User: How can a nanobody grip a helical surface where bulky aromatic side chains, which need covering from water, sit among polar groups that need hydrogen bonds? My target is a winged helix-turn-helix DNA-binding domain containing protein.

Target: MVGPGLTPTDTANVLFQAWTRPFAIQSDFARLNAAVIAMAASDGLITTRLAAGLYGRRWLITPTGLRRLYVLWAEHGGQPETIEEPSDAE

Starting nanobody: QVQLQESGGGLVQAGGSLRLSCAASGRTSNIKIMGWFRQAPGKEREFVATILTDSGNTYYTDSVKGRFTISRDNAKNTVYLQMNSLKPDDTAVYYCAAITARTIAGGGIEISFYWGQGTQVTVSS

Modelled complex:
Amino acid sequence: MVGPGLTPTDTANVLFQAWTRPFAIQSDFARLNAAVIAMAASDGLITTRLAAGLYGRRWLITPTGLRRLYVLWAEHGGQPETIEEPSDAE
Amino acid sequence: QVQLQESGGGLVQAGGSLRLSCAASGRTSNIKIMGWFRQAPGKEREFVATILTDSGNTYYTDSVKGRFTISRDNAKNTVYLQMNSLKPDDTAVYYCAAITARTIAGGGIEISFYWGQGTQVTVSS
Repeated sequence: MVGPGLTPTDTANVLFQAWTRPFAIQSDFARLNAAVIAMAASDGLITTRLAAGLYGRRWLITPTGLRRLYVLWAEHGGQPETIEEPSDAE
Repeated sequence: QVQLQESGGGLVQAGGSLRLSCAASGRTSNIKIMGWFRQAPGKEREFVATILTDSGNTYYTDSVKGRFTISRDNAKNTVYLQMNSLKPDDTAVYYCAAITARTIAGGGIEISFYWGQGTQVTVSS
């Protein structure tokens, strides 16, 4: 039923933002990426937790999320620059 | 478009040191993260170290903590990996990597990933 944005690239975008510039739970970025954020949070990749029993209003990457971002980078990022086809428009 | 060129690889005895360099060229103003991955024969490419260009924060895989140091020369768009106390297990092709990011309408983020061609590091016992 849900259409948008659950590709590895969409997940990487949310994890990257949560890592480098944690974003508000009520923000345009969060609304644009609601489905991805729901899945990432459910998988324990991002959290609002600051400490035991303390929760903020920004999405932060977790250690599990950071490991996942590195895997996504290694598997789905750009190829070494040796033999790129013209149709590879990334 | 970003191009990455590694240098500094080679053969070294266990316990030795090497310094890898990676020069970025092209549209480098959007680079937000630079780092190093490595791939040993028969293994998947694995994360080694990253540095965030805005904050300077660094991150390392556990097996290299205390031995490897990532740093960046902002004036030259160059990142370095100082590798000390090298072990045979560090033998691999080391790839420079970069992530670029730009903000798009509605506050979304567009990310692109770039790799260099790799430089061989061989640590003899």

Advisor: That depends on shape as well as chemistry. All structures and outcomes here are model predictions, untested by experiment. Each candidate is made from and compared with the baseline, the best design so far. Substitutions are always in the binder, and numbering is sequential along each chain.

User: Is this binder improved by I33K/A97T?

Advisor: It appears not; predicted binding worsens. I33 in CDR1 lies against target F16, W19, T20 and W73, and A97 in CDR3 also meets W73. The candidate has no reliable pose. Burying a charge among aromatic rings may be costly, though the threonine could contribute.

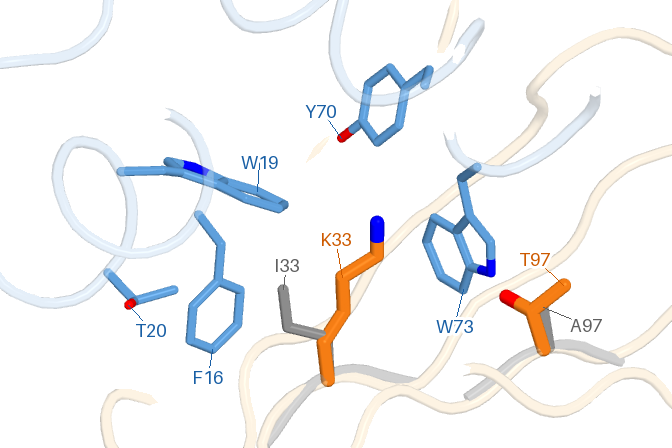
I33K/A97T overlaid on the baseline pose, with old side chains gray, new ones orange, and target F16, W19, T20, Y70 and W73 blue. These views use one predicted model apiece and draw its polar contacts as dashes; the description keeps to bonds found in a majority of the models.

User: Is I99Y worth synthesizing if my goal is tighter binding?

Advisor: No, it is predicted to bind far worse. I99 in CDR3 nestles against target F16 and W73. With tyrosine, the binder cannot be placed confidently, perhaps because the ring needs too much room.

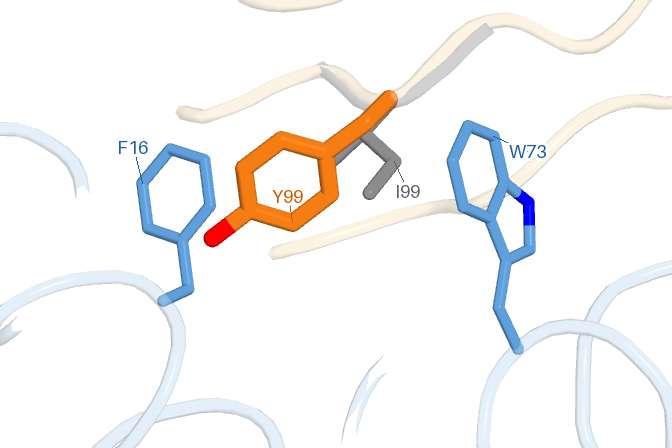
I99Y overlaid on the baseline pose, beside target F16 and W73.

User: Can I order A105G without worrying about losing binding?

Advisor: Yes, binding is expected to improve, and this becomes the baseline. Neither residue at this CDR3 position makes steady target contact, but binder I109 gains packing against target N13. Glycine may let the loop settle more comfortably.

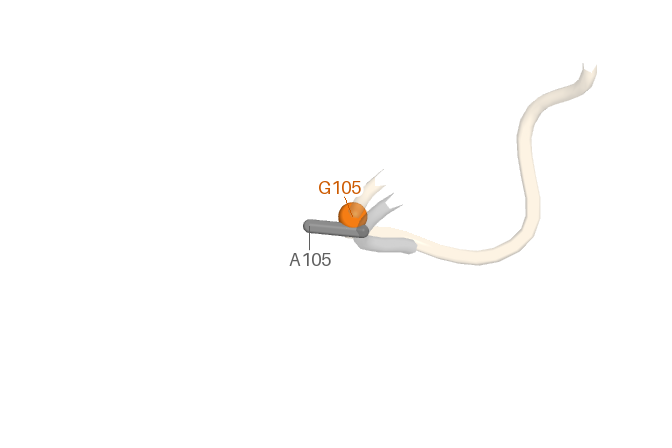
A105G, with no target residue close enough to draw.

User: If we swap in I111Y, does the binder hold onto the target any differently?

Advisor: Yes, its modelled hold is far weaker. I111 in CDR3 fits against target A12, N13 and F16, and its backbone hydrogen-bonds to N13. Tyrosine leaves no dependable pose and may be too large for that spot.

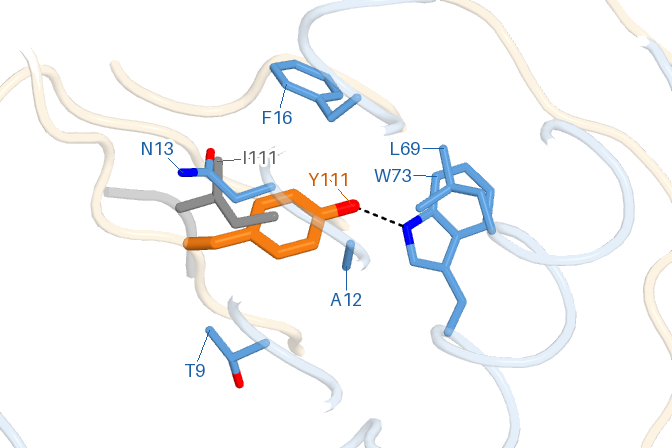
I111Y near target A12, N13, F16 and W73.

User: Is I33V/T103S deleterious to binding?

Advisor: No, it is predicted to be highly advantageous, and both substitutions join the baseline. V33 keeps target W19 and W73 but gives up isoleucine's contacts with F16 and T20. CDR3 position 103 has no steady contact before or after. The contacts don't explain the gain, and neither substitution can be credited alone.

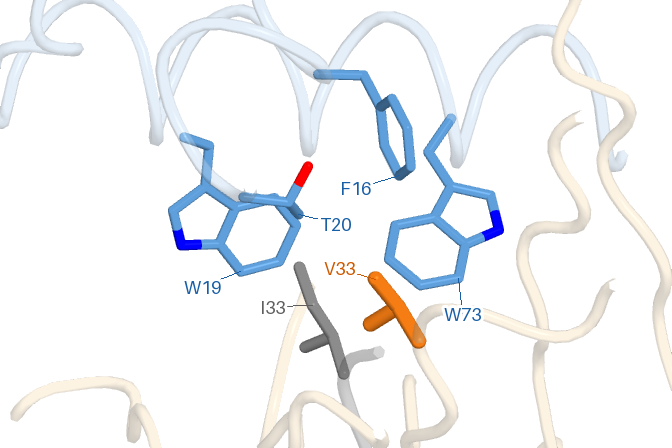
I33V beside target F16, W19, T20 and W73.

User: Does Y59L/I109V improve the binder?

Advisor: It appears not; computed binding worsens sharply. Y59 in CDR2 covers target W19 and L66. I109 in CDR3 rests on target Q17 and F29, with a backbone hydrogen bond to N13. Both replacements are smaller and may cover less surface, but the new pose is uncertain.

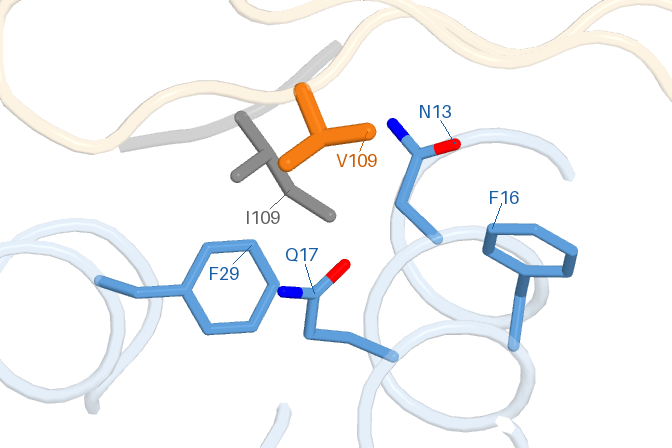
I109V beside target N13, F16, Q17 and F29.

User: For tighter binding, is I99E/G106S worth making?

Advisor: No, predicted binding is far worse. In the baseline, I99 meets target F16 and W73, while G106 in CDR3 grazes target D28 and L32. No trustworthy pose emerges. A carboxylate against those rings is a plausible cause, although serine may also restrict the loop.

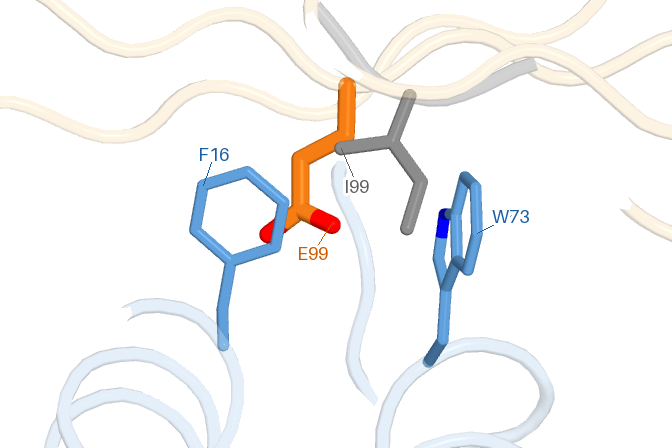
I99E beside target F16 and W73.

User: Can I order K32Y without risking binding?

Advisor: Yes, predicted binding holds about steady. Lysine and tyrosine at this CDR1 position both lean on target F16, suggesting that either a chain or a ring serves. Binder L52 loses contact with target T20. With no clear gain, the baseline keeps K32.

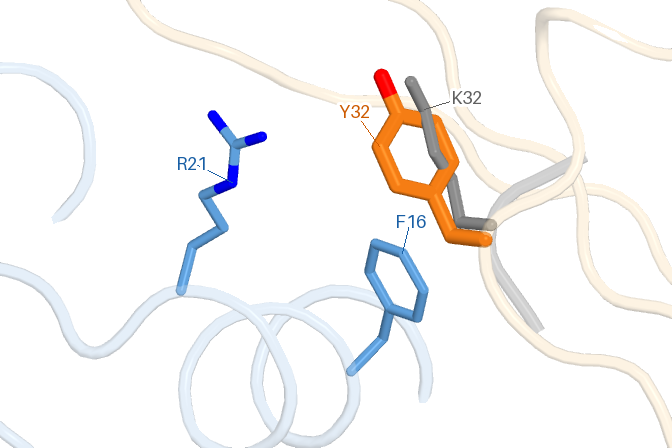
K32Y beside target F16 and R21.

User: Does swapping in L52A change the binder's hold?

Advisor: Yes, it loses much of its predicted hold. L52 in CDR2 covers target W19 and T20. Alanine probably cannot reach across that patch, and the candidate has no convincing pose.

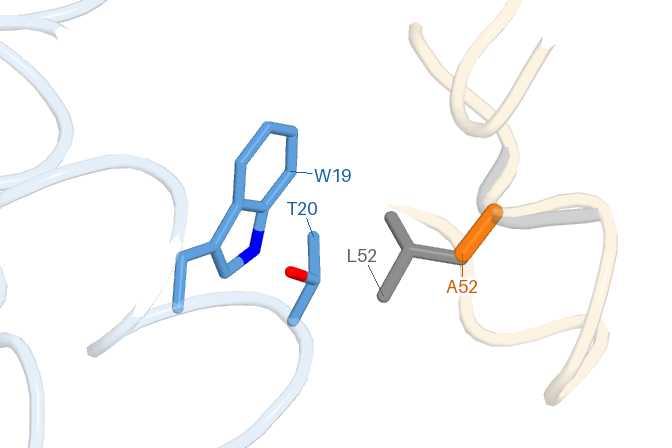
L52A overlaid on the baseline pose, beside target W19 and T20.

User: Is G106D/I111N deleterious?

Advisor: Yes, strongly so in the predictions. D106 skims target D28 and L32, as glycine does. N111 still meets target N13 and F16 but loses isoleucine's A12 contact and backbone bond to N13, while binder V33 picks up target F16. A polar amide may suit this patch poorly, though the aspartate could also hurt.

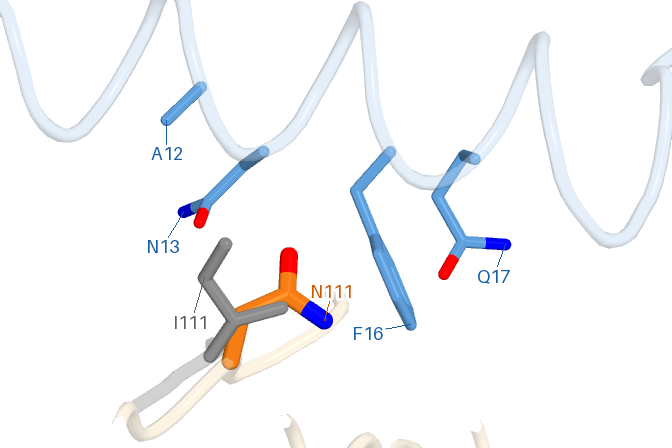
I111N beside target A12, N13, F16 and Q17.

User: Is the binder improved by L52H/G105L?

Advisor: It appears not; modelled binding is much worse. Where L52 covers target W19 and T20, histidine only brushes T20. G105 lightly touches target L32, whereas leucine makes no steady contact. Lost hydrophobic cover and lost loop freedom may both matter.

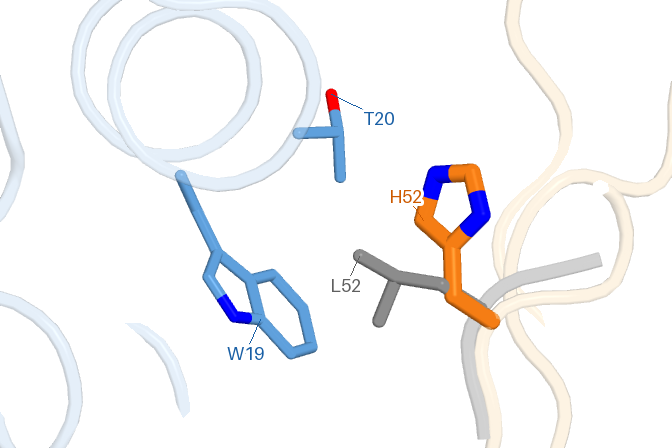
L52H beside target W19 and T20.

User: Is G108Y worth synthesizing for a tighter binder?

Advisor: No, it is expected to bind far worse. G108 in CDR3 grazes target F29 and L32. Tyrosine presses on L32, but the pose shifts and binder I111 loses its backbone bond to target N13. Like charges also approach: binder K32 nears target R21, and binder E110 nears target E85. Accommodating the ring seems to disturb the wider interface.

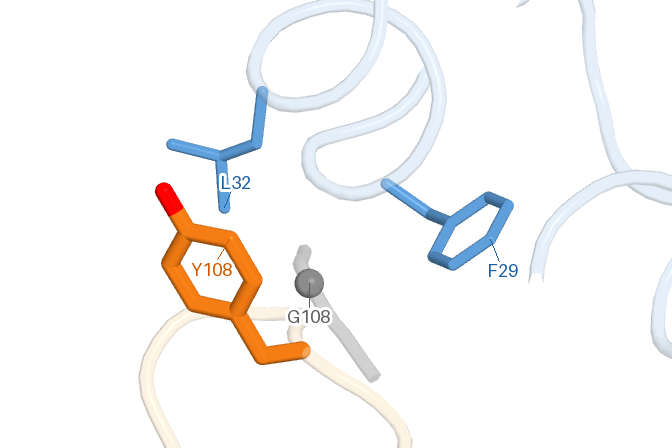
G108Y beside target F29 and L32.

User: Can I order A101V/G106K and count on keeping binding?

Advisor: No, predicted binding drops steeply. CDR3 position 101 still meets target F16, and position 106 still skims target D28 and L32, but the binder moves. Its V33 and T50 lose target W73, its K32 loses target F16 as V33 gains it, and its E44 nears the like-charged target E75. Either larger side chain could drive the shift.

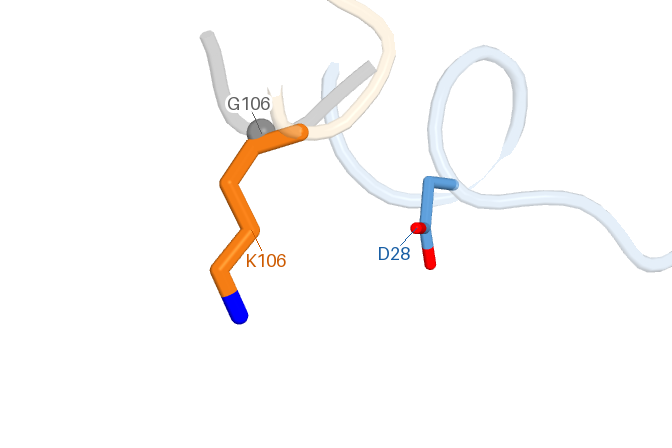
G106K beside target D28.

User: With G107V/F113W swapped in, does the binder hold on any differently?

Advisor: Yes, its computed hold is far weaker. In CDR3, V107 turns glancing contacts with target D28, F29 and L32 into packing, and W113 keeps target W73 while trading H76 for A12. Binder V33 gains target F16, but binder I111 loses target A12 and its backbone bond to N13. The added bulk may displace I111.

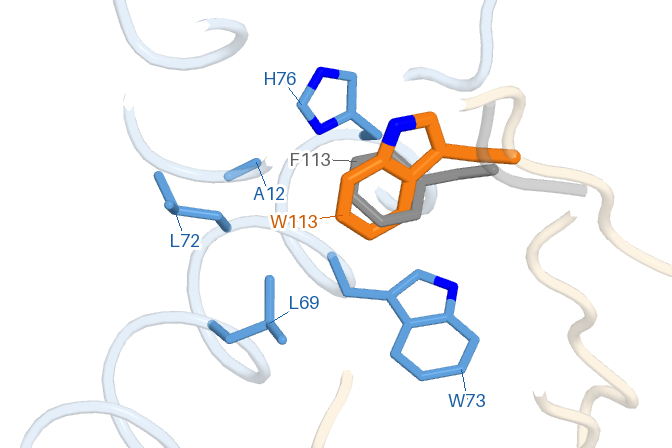
F113W near target A12, W73 and H76.

User: Does I111A/F113N harm binding?

Advisor: Yes, the predicted harm is large. Baseline I111 covers target A12, N13 and F16, and F113 lies against target W73 and H76. The substitutions remove much of this nonpolar surface, which may explain why no reliable pose remains.

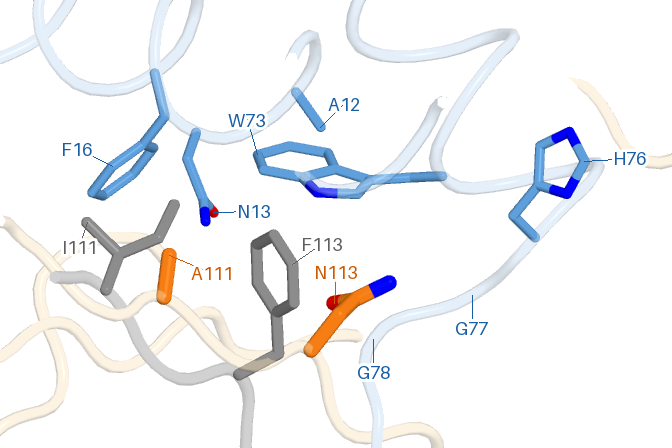
I111A/F113N near target A12, N13, F16, W73 and H76.

User: Is L52I/Y59L an improvement?

Advisor: It appears not; predicted binding worsens greatly. I52 retains target W19 and T20, while L59 retains target W19 and L66 and adds Y70. The contacts don't account for the loss. Both candidates containing Y59L fare badly, but neither isolates it.

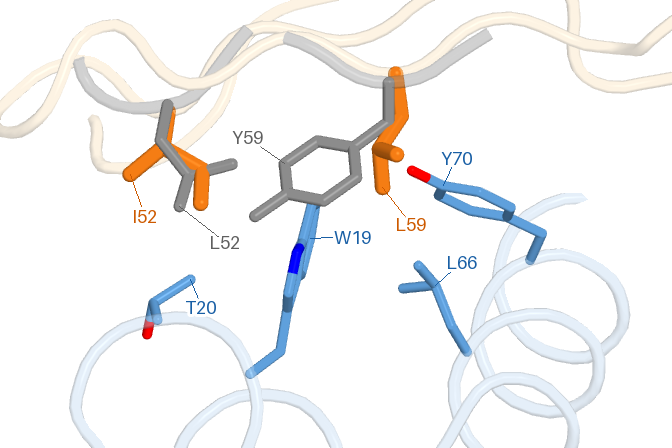
L52I/Y59L beside target W19, T20, L66 and Y70.

User: Would I99W be worth making for tighter binding?

Advisor: No, modelled binding is far worse. Tryptophan keeps isoleucine's contacts with target F16 and W73, but its neighbours rearrange. Binder A101 loses target F16 as V33 gains it, and binder I111 loses target A12 and its backbone bond to N13. As with tyrosine here, crowding is plausible.

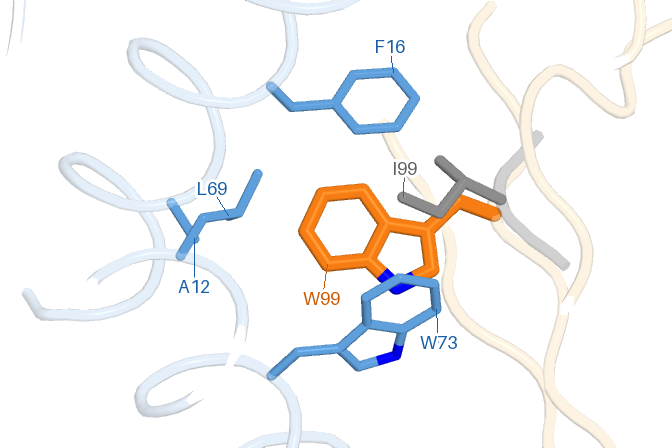
I99W beside target A12, F16, L69 and W73.

User: Which design comes out best overall?

Advisor: The one carrying I33V/T103S/A105G. It is predicted to bind far better than the start, with a confidently modelled interface.

Final sequence: QVQLQESGGGLVQAGGSLRLSCAASGRTSNIKVMGWFRQAPGKEREFVATILTDSGNTYYTDSVKGRFTISRDNAKNTVYLQMNSLKPDDTAVYYCAAITARSIGGGGIEISFYWGQGTQVTVSS

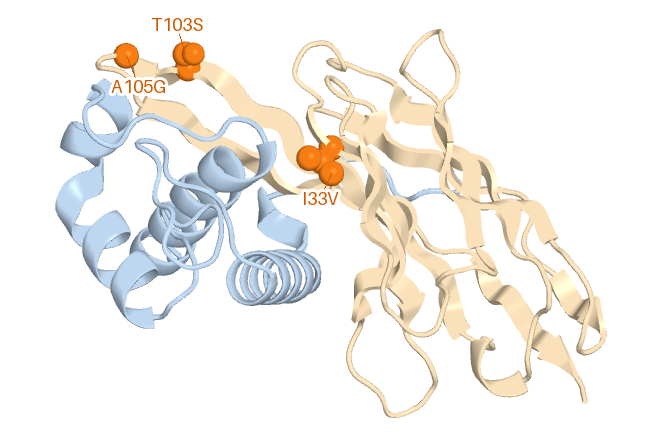
The final complex, with the target pale blue, the binder pale orange, and side chains that differ from the start as orange spheres.

User: What does this target want from a binder?

Advisor: The predictions favor closely fitted hydrophobic cover for target F16, W19 and W73. Single substitutions support isoleucine over large aromatics at binder positions 99 and 111, and leucine over alanine at 52. Paired substitutions less directly favor the binder's small nonpolar V33, A97 and A101, aliphatic I109, and aromatic Y59 and F113. Position 32 accepts lysine or tyrosine.

Binder F37, F47, T50 and W115 cover the target helix around Y70, W73 and A74, with T50 hydrogen-bonding to Y70, though no candidate varies them.

The predictions also favor a glycine-rich CDR3 at positions 105 to 108, and backbone hydrogen bonds from binder I109 and I111 to target N13. They argue against adding bulk to that loop or putting charged or polar side chains into the hydrophobic patch. A new local contact is a poor trade when it unsettles the neighbouring fit.